The binder covered a patch on thiol reductase thioredoxin from Cytophagales made up of the N-terminal segment, the helix that follows it, and a nearby strand with the loop and helix end leading into it. This surface offered aliphatic side chains, glutamates and exposed backbone groups.

Target sequence: MIELAEDNLNEIIASNDKVMVQYGATWCGNCRVTKPKFKRMAGENEGIVFVYVDAEKLPNSRKLAEVNNLPTFAGFKNGSLVSQAAGNKTETITGILDEVTNN

Starting binder, a 90-residue minibinder: SMEELERELEEVEKKYPNDIEKQAMAIYNILIKAKRLAENDEELKKKLRRMTERAMRIVRRIEKSGKYPGNQHIRVLRNFAKKILRKLAQ

Predicted structure:
Amino acid sequence: MIELAEDNLNEIIASNDKVMVQYGATWCGNCRVTKPKFKRMAGENEGIVFVYVDAEKLPNSRKLAEVNNLPTFAGFKNGSLVSQAAGNKTETITGILDEVTNN
Amino acid sequence: SMEELERELEEVEKKYPNDIEKQAMAIYNILIKAKRLAENDEELKKKLRRMTERAMRIVRRIEKSGKYPGNQHIRVLRNFAKKILRKLAQ
């Protein structure tokens, strides 16, 4: 799992065909619960790039999805957003992962 | 400045000798900044090419070691560096 330091999620999406993103913030309690789940999934899915984005610090990376609540999970395939959902359940994350890996 | 980024790239392996993931992301962030500076400057594009070729040598050395198979940080750096080189060749 990559913790994004520069506001450059667009370059990661452009250079990698399958990207999973968790949008979070330091004040977000649910994000602290979902972050280790997301990191574990990154280790289980080596063909997919998993990125953690602080949605408060990285506005250009945030606007690549519709981030209205935290955590928000977004899947990108071949440079395009294909699925997103807010929530703290594992099924929320795996549902997006399935959209990124299918077809 | 581009000169500062070149110095940072020359020092990155010494700065992170044992943390390959931090080393890879530091190189990646240097190249992101260098690409922005070089966007409309042919002389800076020559420097960008040399910096990116150096980054590729570091990536290849890490991959040849066999110690980090499938590492996402190395993959992200490699894919970005290849993209820069392809665009500069056009």
């Amino acid at each position: 799992m990559i913790e994004l330091a520069e506001d450059n999620l667009n370059e990661i999406i452009a250079s990698n065909d399958k990207v999973m993103v968790q949008y979070g913030a330091t004040w977000c309690g649910n994000c602290r619960v979902t972050k280790p789940k997301f990191k574990r999934m990154a280790g289980e899915n080596e063909g997919i790039v998993f990125v953690y984005v602080d949605a408060e610090k990285l506005p250009n990376s945030r606007k690549l999805a519709e981030v209205n609540n935290l955590p928000t999970f977004a899947g990108f395939k071949n440079g395009s957003l294909v699925s997103q959902a807010a929530g703290n359940k594992t099924e929320t994350i795996t549902g997006i992962l399935d959209e990124v890996t299918n077809n | 400045s581009m000169e500062e980024l070149e110095r940072e790239l020359e020092e990155v392996e010494k700065k992170y000798p044992n943390d390959i993931e931090k080393q890879a992301m530091a190189i990646y962030n240097i190249l992101i900044k260098a690409k922005r500076l070089a966007e409309n400057d042919e002389e800076l594009k020559k420097k960008l090419r040399r910096m990116t070729e150096r980054a590729m040598r570091i990536v290849r050395r890490i991959e040849k070691s066999g110690k980090y198979p499938g590492n996402q940080h190395i993959r992200v750096l490699r894919n970005f560096a290849k993209k820069i080189l392809r665009k500069l060749a056009q």

All structures shown or described here, and all gains and losses in binding, were computed rather than measured.

At the start, the binder's helix 2 lay against target Ile2, Glu6, Asn8 and Glu11. Its helix 4 also met target Ile2 and Glu11, along with Ser15, Asn16 and the stretch from Ala42 to Phe50. Each trial was made from, and compared with, the best design so far, called the baseline.

## Trial 1: positions 72, 73 and 75

The Gln72→Glu/His73→Leu/Arg75→Phe variant showed greatly reduced predicted binding and had no reliable pose. In the baseline, Gln72 hydrogen-bonded to the target backbone at Ala42, Ile48 and Phe50, His73 rested on target Ile2, and Arg75 bonded to the backbone of target Glu46. Glutamate and phenylalanine side chains cannot donate hydrogen bonds, which may explain the loss, although no change was tested separately.

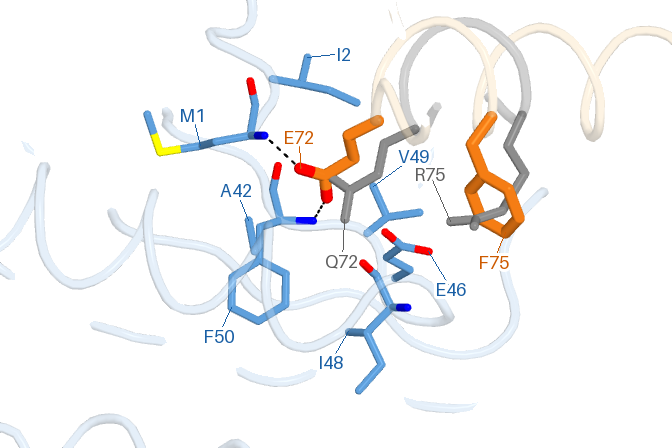
Gln72→Glu and Arg75→Phe near target Ala42, Glu46, Ile48 and Phe50, with old side chains in gray, new ones in orange and target residues in blue. Each close-up shows one of several predicted models, with close polar atoms joined by dashes; the discussion ignores those that don't recur across predictions.

## Trial 2: position 79

The binder bearing Asn79→Gly was predicted to stick to the target far worse than the baseline, and could not be placed with confidence. Asn79 had leaned on target Ser15 and hydrogen-bonded to target Asn16. Glycine has no side chain for either role, and its flexibility may also have loosened helix 4.

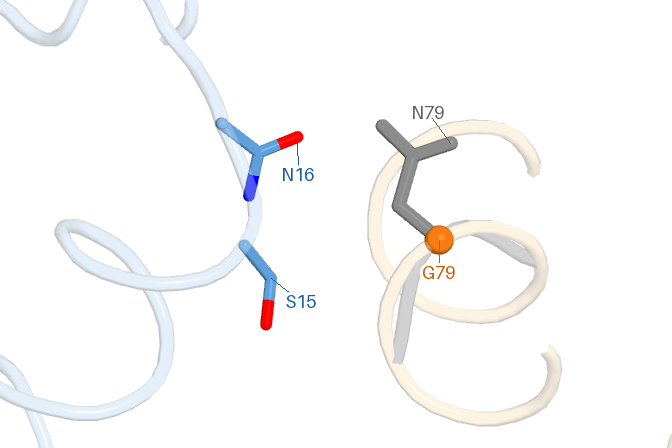
Asn79→Gly laid onto the baseline pose, beside target Ser15 and Asn16.

## Trial 3: position 72

Against the target, the Gln72→Tyr form was computed to perform worse than the baseline. Tyrosine kept backbone hydrogen bonds to target Ile48 and Phe50 and packed against Met1 and Ala42, but lost the bond to Ala42.

The pose shifted, perhaps to accommodate the ring. Binder Tyr28 gained a hydrogen bond to target Asn16, and Arg36 replaced Lys35 as a salt-bridge partner of target Glu11, while binder Ile32 and His73 left target Asn8 and Ile2, respectively.

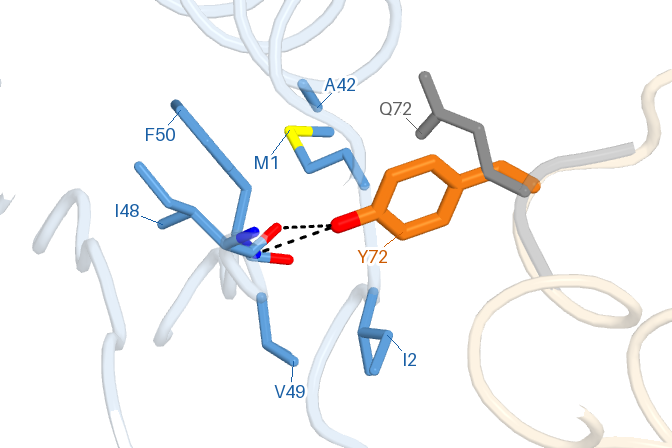
Gln72→Tyr near target Met1, Ala42, Ile48 and Phe50, with the old binder laid onto the new pose.

## Trial 4: positions 29 and 35

Adding Asn29→Ser/Lys35→Arg was expected to make binding weaker. Serine stayed against target Glu6 and added a hydrogen bond to it, while arginine kept the salt bridge to target Glu11 and also packed against it. Binder Tyr28 gained a hydrogen bond to target Asn8, but Ile32 lost touch with target Glu11. These mostly favorable-looking contacts did not explain the decline.

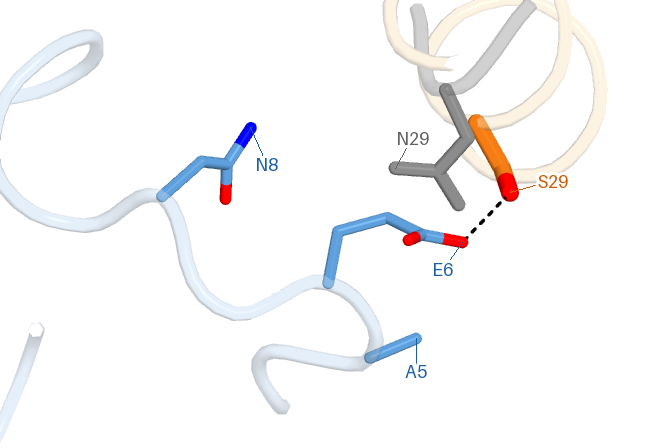
Asn29→Ser beside target Ala5, Glu6 and Asn8.

## Trial 5: positions 35 and 76

The Lys35→Arg/Val76→Ile variant showed sharply reduced binding in the prediction, with no dependable pose. Lys35 had paired with target Glu11, and Val76 had sat against target Ile2 and Val49. Since Arg35 had been compatible with a bound pose in trial 4, crowding by isoleucine's extra carbon was a plausible cause, though not an isolated one.

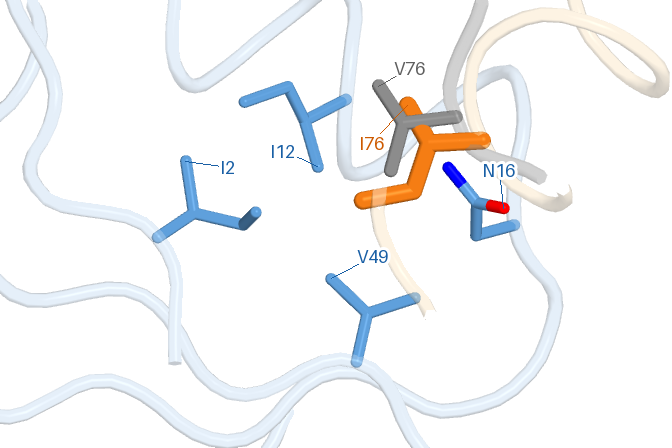
Val76→Ile among target Ile2, Ile12, Asn16 and Val49.

## Trial 6: positions 29, 32 and 75

The binder bearing Asn29→Phe/Ile32→Val/Arg75→Ile was predicted to stick better than the baseline. Where Asn29 had touched only target Glu6, the phenyl ring spread across Leu4, Ala5 and Glu6. Val32 met target Glu6 and Asn8 instead of Asn8 and Glu11. Ile75 gave up the backbone bond to target Glu46 and merely grazed Asn16 and Gly47.

Elsewhere, binder Tyr28 gained a hydrogen bond to target Asn8, Gln72 settled against target Ile48 and Val49, and Lys35 lost its salt bridge. The ring's wider coverage may have outweighed the lost polar contacts, but the credit belonged to the set. All three changes were carried forward.

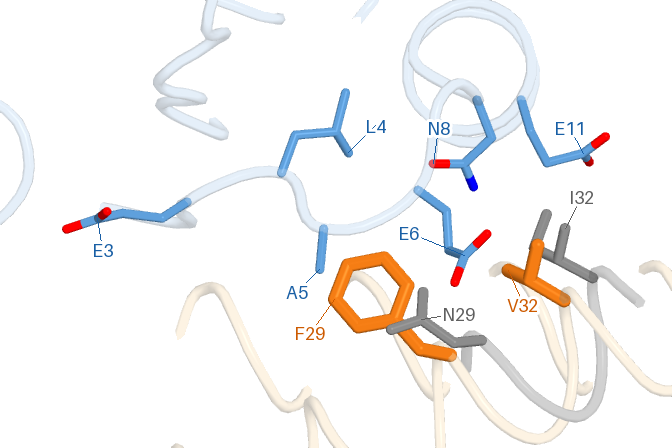
Asn29→Phe and Ile32→Val beside target Leu4, Ala5, Glu6, Asn8 and Glu11.

## Trial 7: positions 36 and 75

Against the target, the Arg36→Phe/Ile75→Phe form performed far worse than the baseline in the calculation, which found no convincing complex. In the baseline, Arg36 formed a salt bridge with target Glu6, something phenylalanine cannot do, and Ile75 only brushed the target. The lost charge, the added bulk or both could have been responsible.

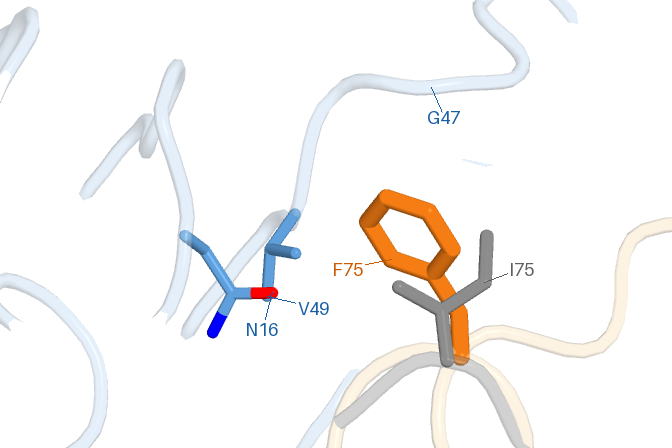
Ile75→Phe near target Asn16, Gly47 and Val49.

## Trial 8: positions 32, 69 and 83

Adding Val32→Ala/Pro69→Glu/Lys83→Arg was expected to weaken binding greatly, and left the pose uncertain. Val32 had packed against target Glu6 and Asn8, Pro69 in a binder loop had skimmed target Glu46, and Lys83 had paired with target Glu11. Alanine may have covered too little surface, or the new glutamate may have repelled Glu46, but the effects could not be separated.

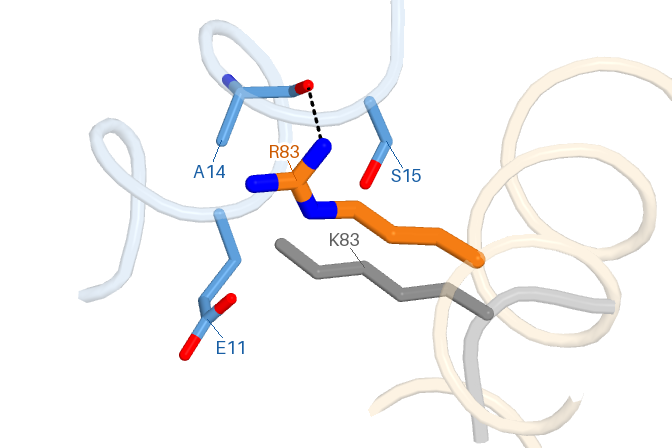
Lys83→Arg beside target Glu11, Ala14 and Ser15.

## Trial 9: positions 29 and 75

The Phe29→Leu/Ile75→Tyr variant showed reduced predicted binding. Leucine reached target Glu6 but no longer Leu4 or Ala5. Tyr75 gained packing against target Gly47 and Val49, as did binder Lys83 against target Ser15. However, binder Lys33 lost its salt bridge to target Glu6, and Gln72 lost its bond to target Ala42 and its packing on Ile48. The result was consistent with a preference for a ring at position 29, though Tyr75 may also have disturbed nearby Gln72.

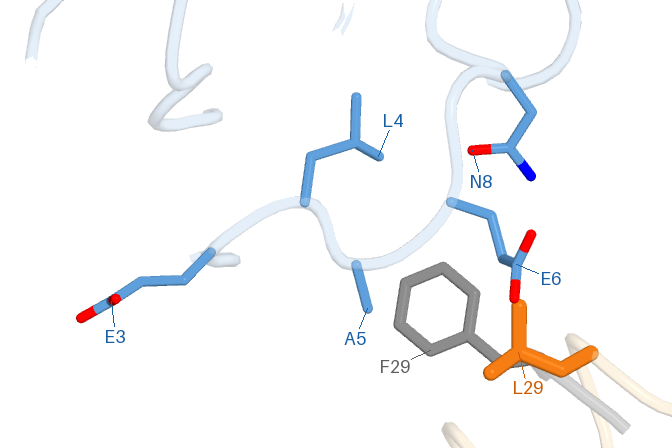
Phe29→Leu beside target Leu4, Ala5 and Glu6.

## Trial 10: positions 25, 72 and 83

The binder bearing Met25→Ile/Gln72→Arg/Lys83→Met was predicted to stick much less well than the baseline, and no trustworthy pose emerged. Met25 had covered target Ile2, and Gln72 had bonded to the target backbone at Ala42, Asn45, Ile48 and Phe50. Arginine is longer and its side chain cannot accept hydrogen bonds, so it probably fitted poorly there. Methionine also removed the charge that had paired Lys83 with target Glu11, so the cause remained open.

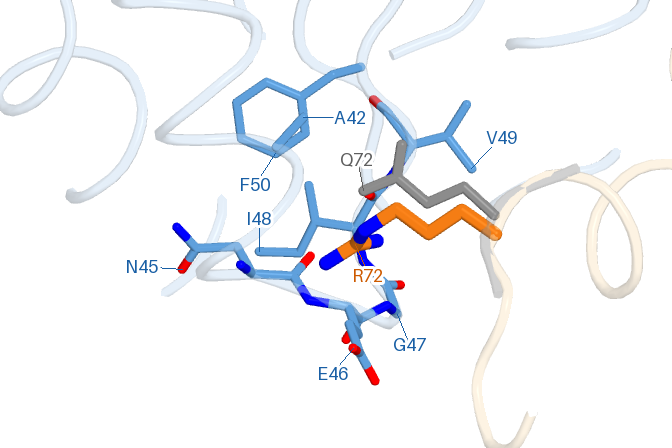
Gln72→Arg laid onto the baseline pose, near target Ala42, Asn45, Ile48 and Phe50.

## Trial 11: positions 25, 33 and 79

Against the target, the Met25→Trp/Lys33→His/Asn79→Ser form was computed to perform far worse than the baseline, without a well-defined pose. Each change altered an existing contact: Met25 with target Ile2, Lys33 with target Glu6, and Asn79 with target Ser15 and Asn16. Tryptophan may have been too bulky, histidine too weakly charged for the salt bridge, or serine too short.

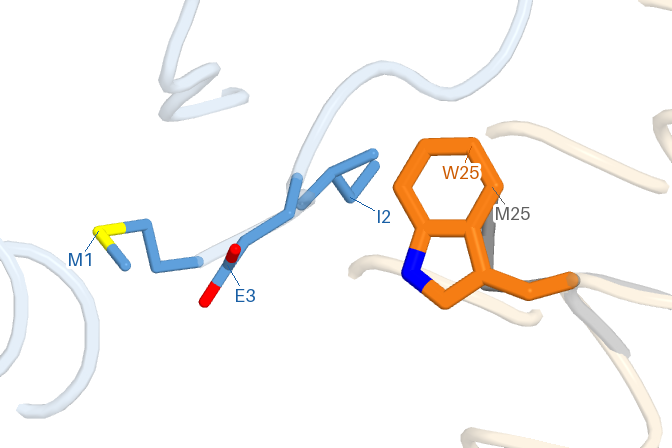
Met25→Trp laid onto the baseline pose, beside target Met1, Ile2 and Glu3.

## Trial 12: positions 28 and 58

Adding Tyr28→Phe/Ile58→Thr was expected to make binding much tighter. Tyr28 had hydrogen-bonded to target Asn8, whereas phenylalanine lay against target Ile12. Binder Phe29 gained contact with target Asn8 and Val32 with target Glu11. The salt bridge to Glu11 passed from binder Lys83 to Lys35, and Gln72 stopped packing against target Ile48.

Position 58, in helix 3, had no steady target contact before or after. The likelier explanation was therefore that losing the hydroxyl let the ring at 28 settle on a nonpolar surface, although an indirect effect of Thr58 was not excluded. Both changes joined the baseline.

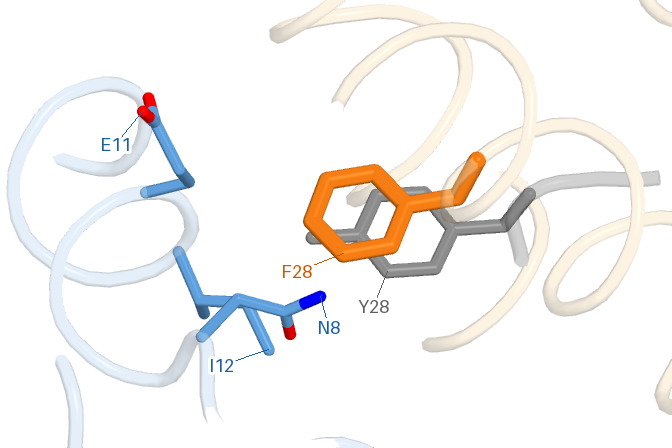
Tyr28→Phe beside target Asn8, Glu11 and Ile12.

## Trial 13: position 72

The Gln72→Leu variant showed a large drop in predicted binding and could not be reliably positioned. In this baseline, Gln72 bonded to the target backbone at Met1, Ala42, Ile48 and Phe50 and packed against Ile2 and Val49. Leucine is similar in size but has no polar group, so this single change suggested that the site depended on the amide's hydrogen bonds.

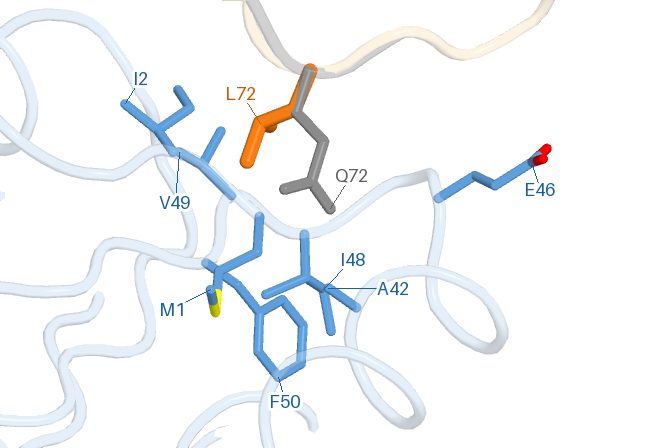
Gln72→Leu laid onto the baseline pose, near target Met1, Ala42, Ile48 and Phe50.

## Trial 14: positions 28 and 76

The binder bearing Phe28→Leu/Val76→Tyr was predicted to stick far worse than the baseline, with no credible bound arrangement. Phe28 had rested on target Ile12, and Val76 had nestled among target Ile2, Ile12 and Val49. Tyrosine was probably too large for that space, and leucine may have covered Ile12 less well.

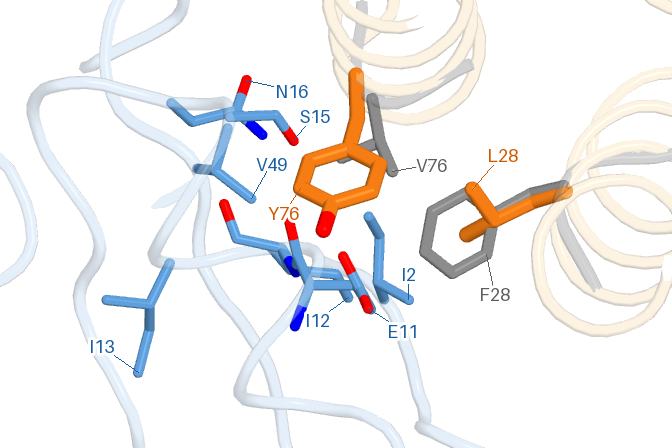
Val76→Tyr and Phe28→Leu laid onto the baseline pose, near target Ile2, Ile12 and Val49.

## Trial 15: position 29

Against the target, the Phe29→Tyr form was computed to perform better than the baseline. The ring kept its contacts with target Leu4, Ala5, Glu6 and Asn8, and the new hydroxyl hydrogen-bonded to the backbone of Ala5. That bond likely accounted for the gain, even though binder Gln72 lost its packing against target Ile2. The change was kept.

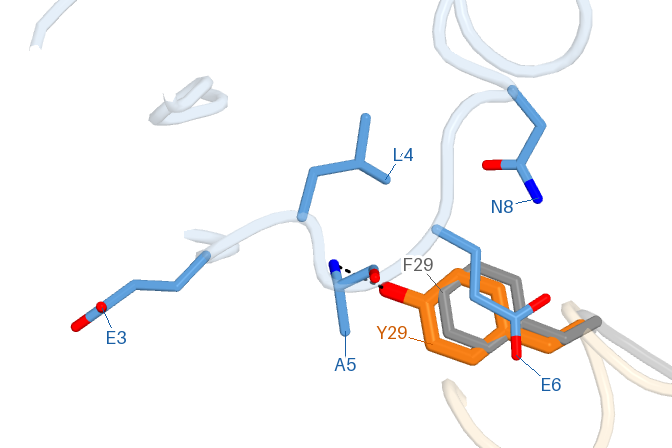
Phe29→Tyr beside target Leu4, Ala5, Glu6 and Asn8.

## Trial 16: position 76

Adding Val76→Pro was expected to make binding much weaker, and gave no secure pose. Proline lacks the backbone NH needed within a helix, so it probably distorted helix 4 as well as disrupting valine's fit against target Ile2, Ile12 and Val49.

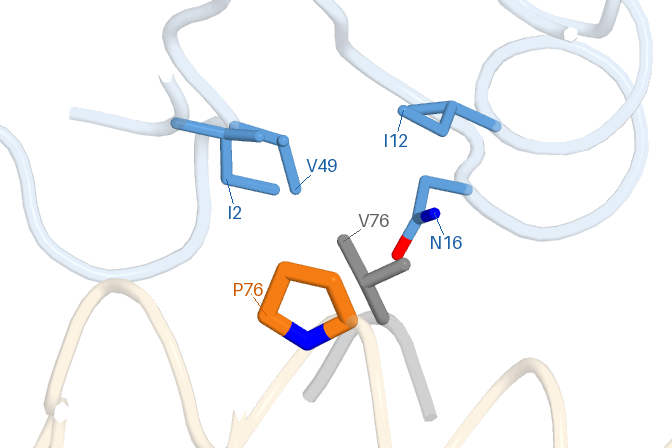
Val76→Pro among target Ile2, Ile12, Asn16 and Val49.

## The final design

The best design overall came from trial 15: SMEELERELEEVEKKYPNDIEKQAMAIFYILVKAKRLAENDEELKKKLRRMTERAMRTVRRIEKSGKYPGNQHIIVLRNFAKKILRKLAQ

It differed from the start by Tyr28→Phe/Asn29→Tyr/Ile32→Val/Ile58→Thr/Arg75→Ile. It was predicted to bind far better than the starting binder, with a confidently modelled interface.

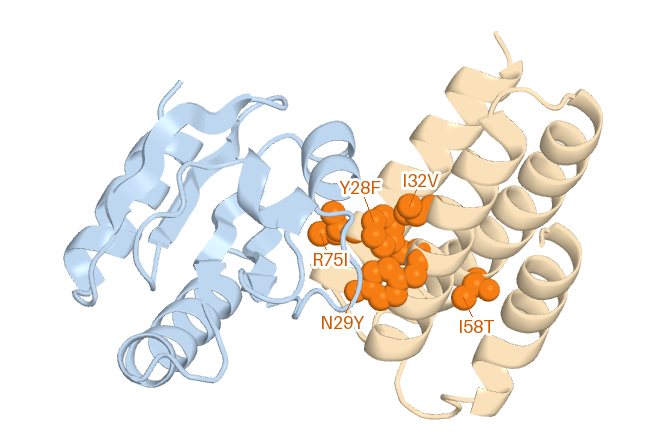
The whole final complex, with the target in pale blue, the binder in pale orange and side chains that differ from the start as orange spheres.

## What this target wanted from a binder

On binder helix 4, the predictions favored glutamine at 72 to hydrogen-bond with the target backbone at Ala42, Ile48 and Phe50, a compact valine at 76 against target Ile2, Ile12 and Val49, and asparagine at 79 for target Ser15 and Asn16. On helix 2, they favored a nonpolar ring at 28 over target Ile12 and an aromatic ring at 29, preferably tyrosine, along the target's N-terminal loop.

Around these positions, the best model had binder Met25 and His73 on target Ile2, Val32 and Phe80 on target Glu11, and Lys33 and Lys35 paired with target Glu6 and Glu11, respectively. None of these supporting positions was tested alone.

Single changes argued against leucine or tyrosine at 72, proline at 76 and glycine at 79. With less certainty, because the evidence came from combined changes, the predictions also disfavored charged residues at 72, larger side chains at 76, aromatic rings at 75 and the removal of positive charges facing the target's glutamates.